Mutating a nanobody against lipoprotein LpqJ

The starting design is a 118-residue nanobody that lies across several strands of LpqJ, a lipoprotein from Mycobacteriaceae. All structures here are computed, and every change in binding is a prediction that no measurement has confirmed. Residues are numbered sequentially along each chain, not by an antibody scheme.

Target sequence: MVAAVTGGGIAPSALAQPGAYNPVAQYLRTAGNVRCVVTAEAAACENPRGFVGAPVDSPLASVDAAGKFAWAEGGIGPTSGQEVTMVNGQPYRYHGWSLLLTIEGTRLTNIKSVHGMNVSIDGTTITPY

Starting nanobody: ELQLVESGGGLVQAGGSLTVSCAASGFTFSDGLSGWSRQAPGKERELVAYIDELGYTDYEDTVKGRFTISRDNAKNTLYLQMNSLKPEDTAMYYCARPDSTRSGRVYWGQGTQVTVSG

Co-folded model of the target and the binder:
């Protein structure tokens, strides 16, 4: 799967499948009751209470490796491997993404494109970059 | 509008040190995330280090302990101090700034070449 994320809208289908071990995906829990998952193709986050500005039928915040942001259908689903609970100030690198939780929120940055998104510390707002 | 200009690259022997600099105009480094990426011959460009507006940093695993990213807010300049250089560090080094006000844009400089012999 090499679909152009900027124009093709690849998001949840590149993420881990529910109920199966997926060594190419890393699940994370961060501030604000937010869960995220990263794969080589995309980073996605969800909040059970929703994000400001998300469409009703597309609650998942998703940014692909090329930096295309989109709201996506579905959810991350159950963790199919180890879920990391992020520690404030500790950087993490998984599958080509650099991840950092600070008082400014949770940043998920693609190592190659330098695009990504910030999830606000209270878990309600997504700022793509 | 926004411009990033790298400088300080050159030829250095293995084990040596070099500092590259990135001068910015049209924005202030302390207002957001910025970083250094590198592209080795035949490889894709990858993020080496970044620093956020609070001063938190992250580094690619193979450069941890050898490279230091820093920012001089008074000069609006981003630095990468590279110590204990190895031939595999040979690359074009680029300064990068994601635009937090416009989704999908990253500003890049022209790059500065670092060549490590030995």
């Amino acid at each position: 799967m090499v679909a152009a994320v900027t124009g093709g809208g690849i998001a949840p289908s590149a993420l881990a499948q529910p109920g199966a071990y997926n060594p190419v995906a890393q699940y994370l829990r961060t501030a604000g009751n937010v869960r995220c998952v990263v794969t080589a193709e995309a980073a996605a986050c969800e909040n059970p209470r929703g994000f400001v500005g998300a469409p009703v039928d597309s609650p998942l915040a998703s940014v692909d490796a090329a930096g295309k942001f989109a709201w996506a259908e579905g959810g991350i689903g159950p963790t199919s491997g180890q879920e990391v609970t992020m520690v404030n100030g500790q950087p993490y690198r998984y599958h080509g993404w650099s991840l950092l939780l600070t008082i400014e929120g949770t940043r998920l940055t693609n190592i190659k494109s330098v695009h990504g998104m910030n999830v606000s510390i209270d878990g309600t707002t997504i700022t793509p970059y | 509008e926004l411009q990033l200009v790298e400088s300080g690259g050159g030829l250095v022997q293995a084990g040596g040190s070099l500092t590259v600099s990135c001068a910015a105009s049209g924005f202030t480094f302390s207002d957001g995330l910025s970083g250094w990426s590198r592209q080795a011959p035949g490889k894709e460009r990858e993020l080496v280090a970044y620093i956020d507006e609070l001063g938190y940093t992250d580094y690619e695993d193979t450069v941890k302990g050898r490279f230091t990213i820093s920012r001089d807010n008074a000069k609006n300049t981003l630095y990468l101090q590279m110590n204990s250089l190895k031939p595999e560090d040979t690359a074009m080094y680029y300064c990068a700034r994601p635009d937090s006000t416009r989704s999908g844009r990253v500003y890049w400089g022209q790059g500065t070449q670092v060549t490590v012999s030995g």

In CDR2, Y50, L54 and Y56 cover target L100 and T102 through E104, while E53 and D58 form salt bridges with target R107 and R93, respectively. CDR3 gathers around target V114, H115 and Y129. L33 of CDR1 rests against target R107, and framework residues E44 and L47 hold the target loop at K112 and I111.

The first mutant, Y50W/D52L, ranks better than the start and becomes the running best. D52 made little contact, whereas L52 lies against target L100 and R107. W50 keeps the hydrogen bond to target S98 but gives up the tyrosine's contact with L100. Added nonpolar contact at 52 may help, although the two mutations are not tested separately.

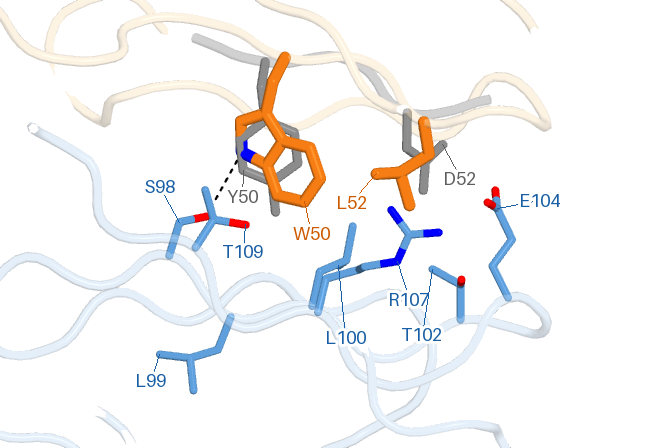
Y50W/D52L near target S98, L100 and R107, with old side chains gray, new ones orange and target residues blue. Here and below, any dashes link polar atoms that lie close in one sampled model; the text goes by what most predictions agree on, which may be fewer bonds.

Adding L33F leaves predicted binding unchanged. In the running best, L33 touches target Y129, and the larger ring also reaches T109 and V114. The extra contact brings no evident benefit, so leucine stays.

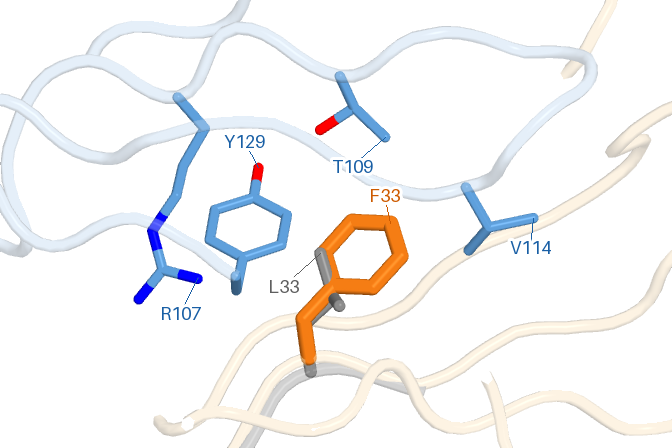
L33F beside target T109, V114 and Y129.

G55R/P98Y gives a large predicted loss and is discarded. G55 only grazed target E104, while P98 sat against V114 and Y129. The mutant cannot be placed reliably on the target, so its contacts are unknown. Either bulky side chain might crowd the interface or reshape its loop.

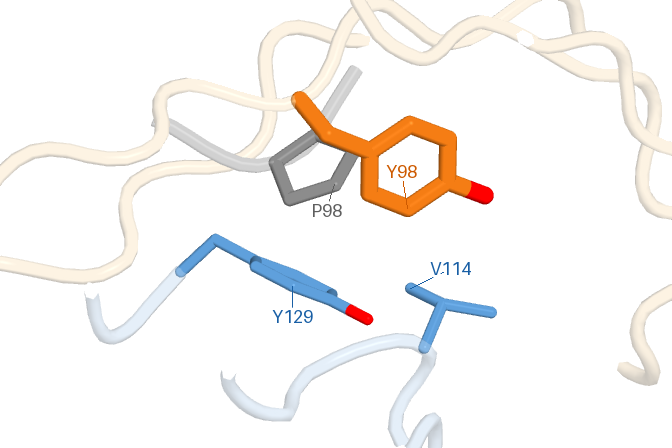
P98Y with target V114 and Y129.

With Y56S, predicted affinity is about the same. Serine keeps the contact with target T102 and adds hydrogen bonds to T102 and E104, which may compensate for the missing ring. The running best retains Y56.

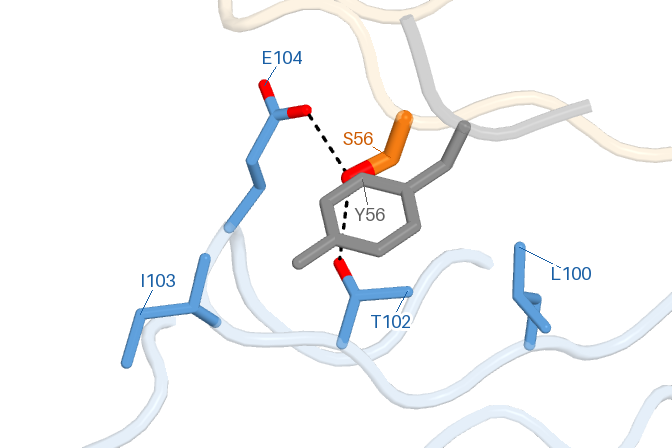
Y56S near target T102, I103 and E104.

G104S improves predicted binding and is carried forward. The glycine in CDR3 made a backbone hydrogen bond to target H115, yet serine only brushes G67 and H115. These contacts do not explain the gain; one possibility is that serine makes the loop less flexible.

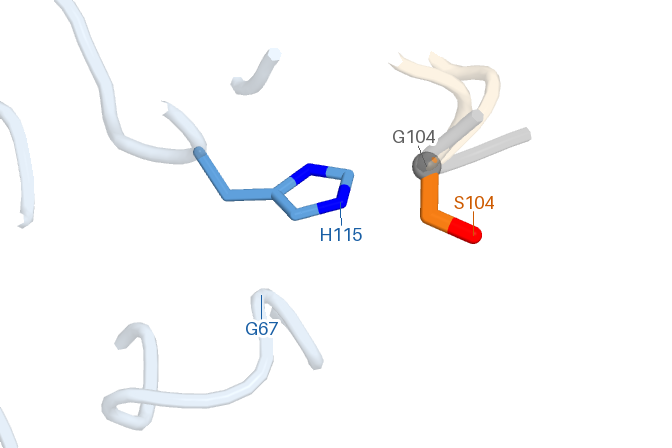
Binder mutation G104S beside target G67 and H115.

L52E raises predicted affinity and joins the running best. Leucine touched target L100, E104 and R107, and glutamate keeps only L100. Binder E53 and L54 lose backbone hydrogen bonds to target E104, while L33, L54 and Y56 gain contacts with target T109, T102 and G89, respectively. E52 forms no salt bridge, so the benefit may come from this resettling of its neighbors.

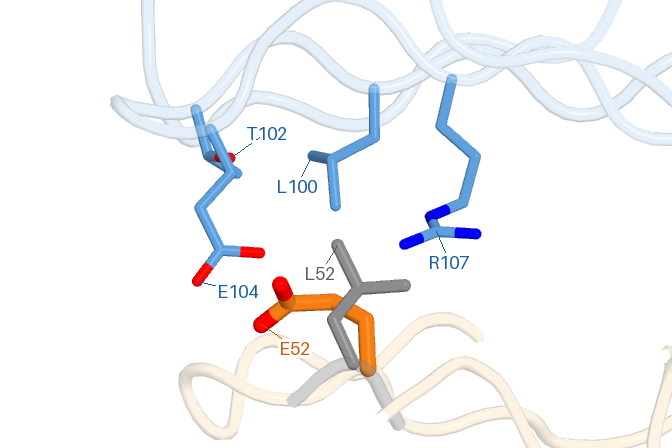
L52E among target L100, T102, E104 and R107.

E52D/E53R/P98S ranks far worse and is dropped. The charges look well matched: D52 pairs with target R107, and R53 pairs with target E104, whose negative charge previously lay close to that of E53. However, the E53 bridge to R107 is gone. S98 trades proline's packing against target V114 for a hydrogen bond to its backbone, and binder A96 also loses V114. Uncovering this valine may outweigh the new salt bridges, though no single mutation can be blamed.

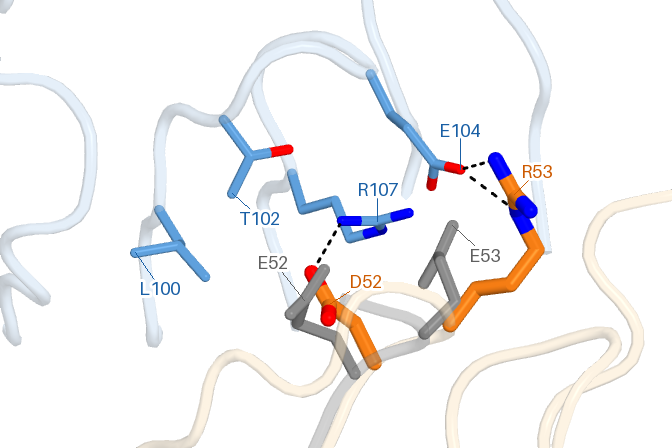
E52D/E53R with target L100, E104 and R107.

Predicted binding is weaker for W50Y/S104G, which is not kept. W50 lay against target R93 and S98, but Y50 meets I111, and position 104 loses the backbone hydrogen bond to target H115 that serine makes in the running best. The nanobody shifts, pairing E52 with target R93 and breaking the E44 bridge to target K112. That displacement plausibly contributes to the loss.

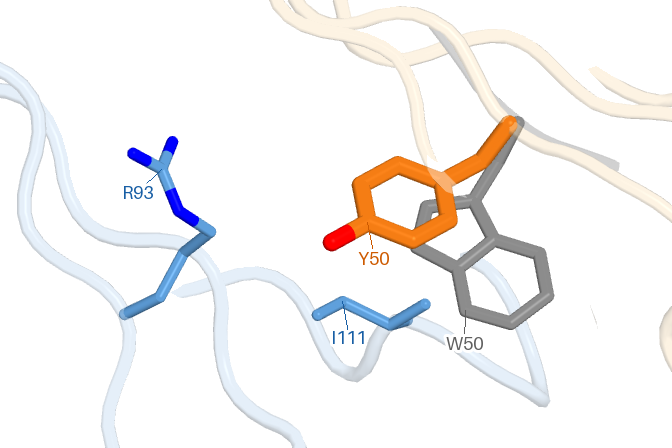
W50Y near target R93 and I111, with the earlier binder superimposed on the new pose.

For P98V/S104V, predicted binding is greatly reduced, and the running best stands. P98 covered target V114 and Y129, and S104 contacted H115 and Y129, but no dependable pose emerges for the mutant. Two branched side chains may be incompatible with the shape of CDR3.

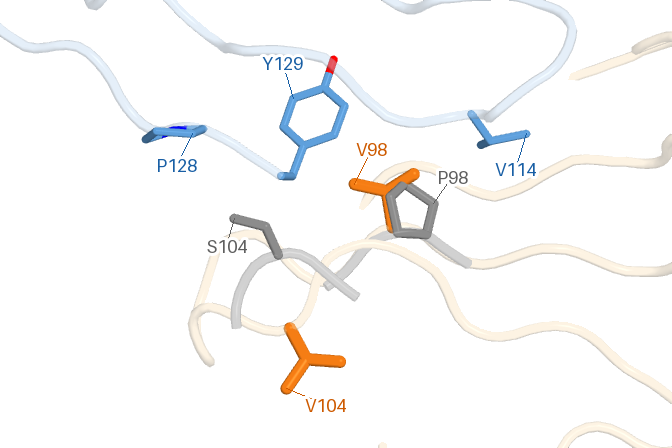
P98V/S104V near target V114, P128 and Y129, with the mutant superimposed on the earlier design's pose.

Y56F lowers predicted affinity, so tyrosine remains. Both rings touch target G89, L100 and T102, and the contacts offer no explanation. Since serine was tolerated earlier, a hydroxyl may suit this partly polar surface.

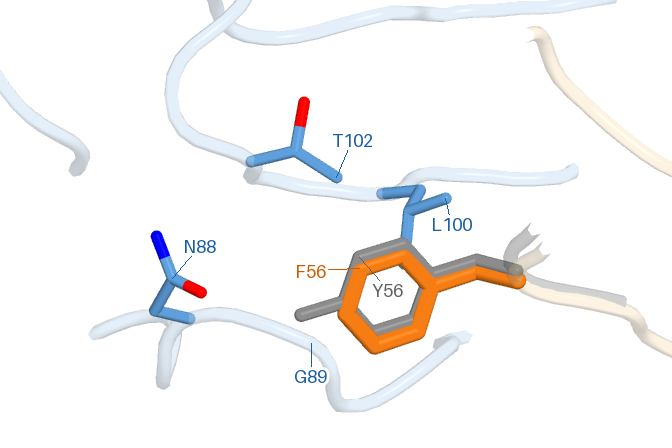
Y56F beside target G89, L100 and T102.

L33F/W50S brings a predicted gain and becomes the running best. F33 touches target R107 and T109, as leucine did. Serine gives up tryptophan's contacts with target R93 and, largely, S98, while binder L47 gains a backbone hydrogen bond to R93. A smaller residue at 50 may let the framework settle closer. L33F was neutral in an earlier background, but its share here is unknown.

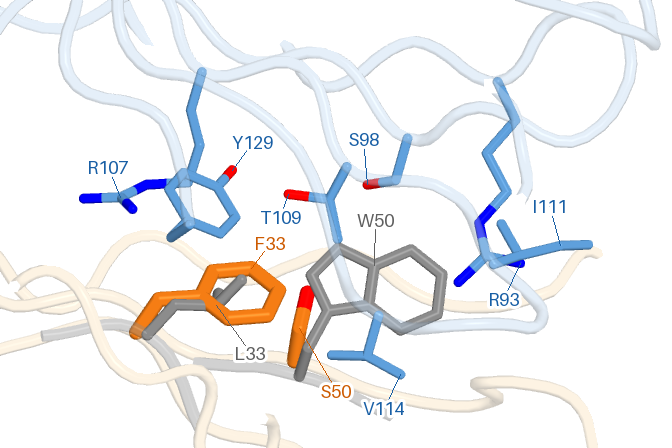
L33F/W50S with target R93, S98, R107 and T109.

E52L/S104G ranks worse and is set aside. Position 52 moves from target L100 to E104 and R107, and CDR2 regains backbone hydrogen bonds to E104. Meanwhile target R107 loses its salt bridge with E53 and its contact with F33. Binder position 104 bonds to target H115 with either residue. The cost could lie around R107 or in a looser CDR3.

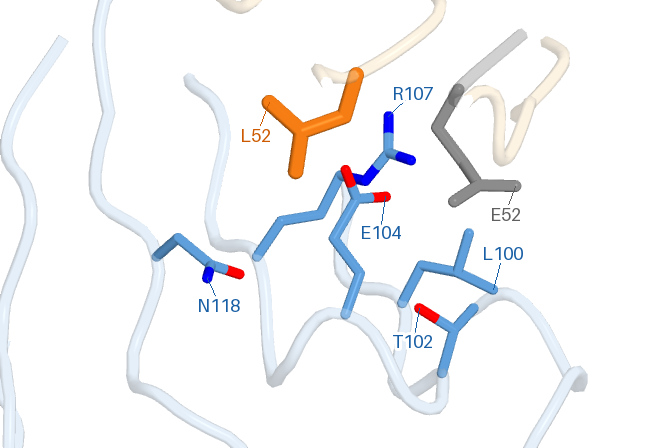
E52L near target L100, E104 and R107.

S50Y makes predicted binding much weaker and is not adopted. Serine scarcely reached target S98, whereas tyrosine hydrogen bonds to R93 and lies against I111. Again the nanobody shifts, E52 pairs with target R93, and the framework loses its hold on target K112. Both displaced mutants combine Y50 with E52, which suggests that the pairing is unfavorable.

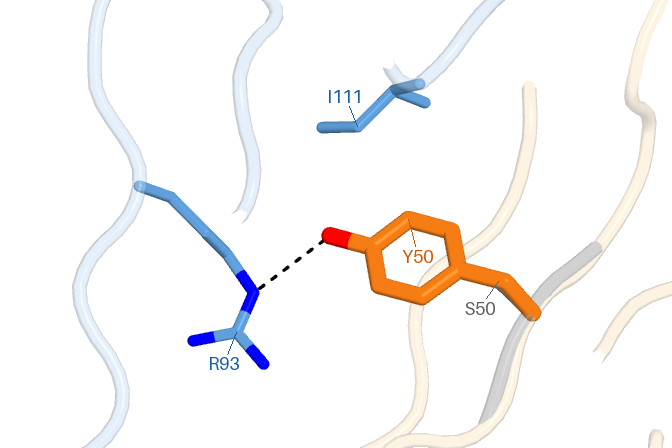
S50Y near target R93 and I111, with the earlier binder superimposed on the new pose.

F33L/E52L ranks about level with the running best, which stays in place. L33 makes only faint contact where phenylalanine met target R107 and T109. L52 keeps target L100 and adds R107, and binder L54 gains a backbone hydrogen bond to target E104 while losing T102. These changes may roughly cancel.

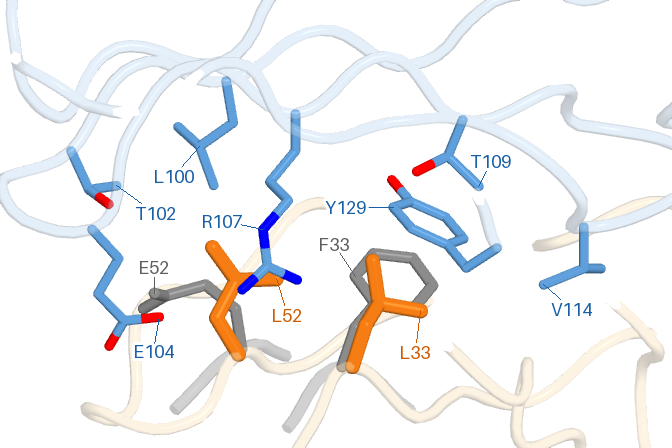
F33L/E52L among target L100, E104, R107 and T109.

With F33L/S50Y/E52L, predicted binding is stronger, and this mutant becomes the running best. Position 33 moves from target R107 and T109 to Y129, and position 52 from L100 to E104 and R107. Where serine made little contact, Y50 hydrogen bonds to target S98 and covers S98 and L100. Only S50Y separates this mutant from the previous one, so the mutation that was costly beside F33 and E52 helps beside two leucines. Without E52 to pair with target R93, the nanobody may be able to accommodate the ring without shifting.

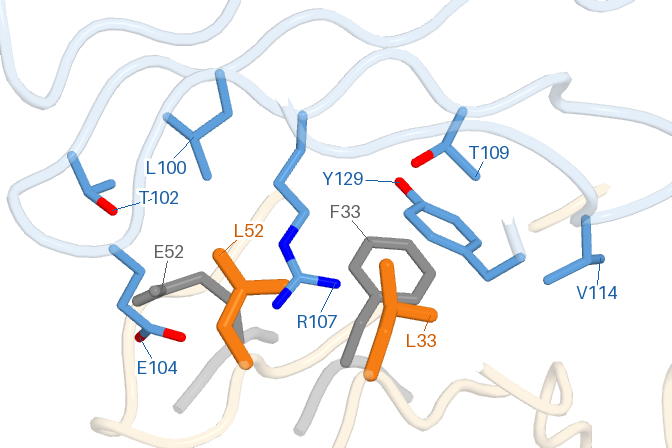
F33L/E52L with target E104, R107, T109 and Y129.

Y56F/S104G leaves predicted affinity essentially unchanged and is not carried forward. F56 keeps tyrosine's contacts with target T102 and I103 and adds E104, while either residue at binder position 104 only skims target H115. The earlier single mutants would suggest a loss, so the preferences at these positions seem to depend on their surroundings.

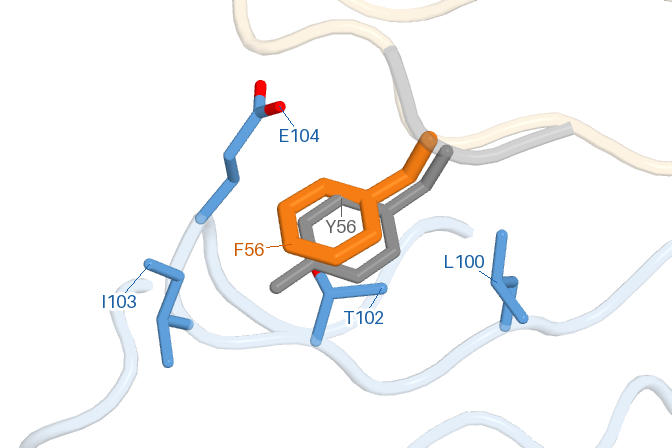
Y56F beside target T102, I103 and E104.

The best design overall is the one produced by F33L/S50Y/E52L. Positions 33 and 50 have returned to their original residues, so it differs from the start only by D52L/G104S. It ranks far better than the start, and its interface is predicted with confidence.

Final nanobody: ELQLVESGGGLVQAGGSLTVSCAASGFTFSDGLSGWSRQAPGKERELVAYILELGYTDYEDTVKGRFTISRDNAKNTLYLQMNSLKPEDTAMYYCARPDSTRSSRVYWGQGTQVTVSG

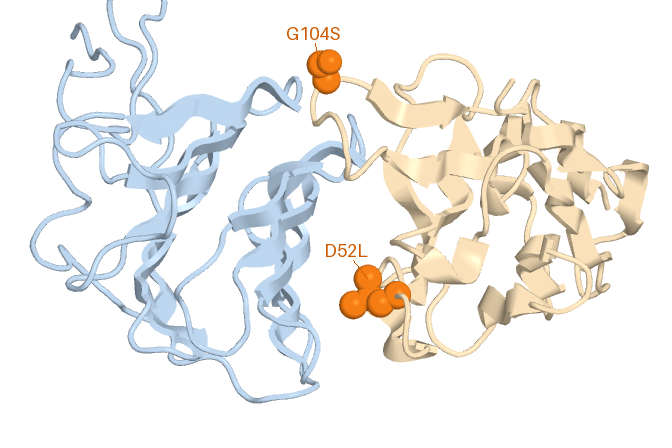
The final complex, with the target pale blue, the nanobody pale orange and the side chains of D52L/G104S as orange spheres.

Against LpqJ, the predictions favor a CDR2 that combines nonpolar packing with flanking acidic residues. Y50 offers a ring to target L100 and a hydrogen bond to S98, L52 and L54 lie against the patch around target E104, and E53 and D58 pair with target R107 and R93. Positions 33, 50 and 52 are best chosen together: glutamate at 52 is compatible with tryptophan or serine at 50, but tyrosine there fares best with leucines at 33 and 52. Position 56 is more tolerant, although neither replacement improves on tyrosine.

Elsewhere, the favored design surrounds target V114 with nonpolar L47, A96, P98, V106 and W108, and keeps the E44 salt bridge to target K112 and the L47 backbone bond to target I111. Of these binder residues only P98 is varied, so the roles of the others rest on the modelled structure. Serine is generally preferred to glycine at binder position 104. The predictions argue against combining Y50 with E52, and against assuming that extra contacts or salt bridges must help. They also caution against replacing P98, since every mutant lacking it ranks far worse, although each carries other mutations too.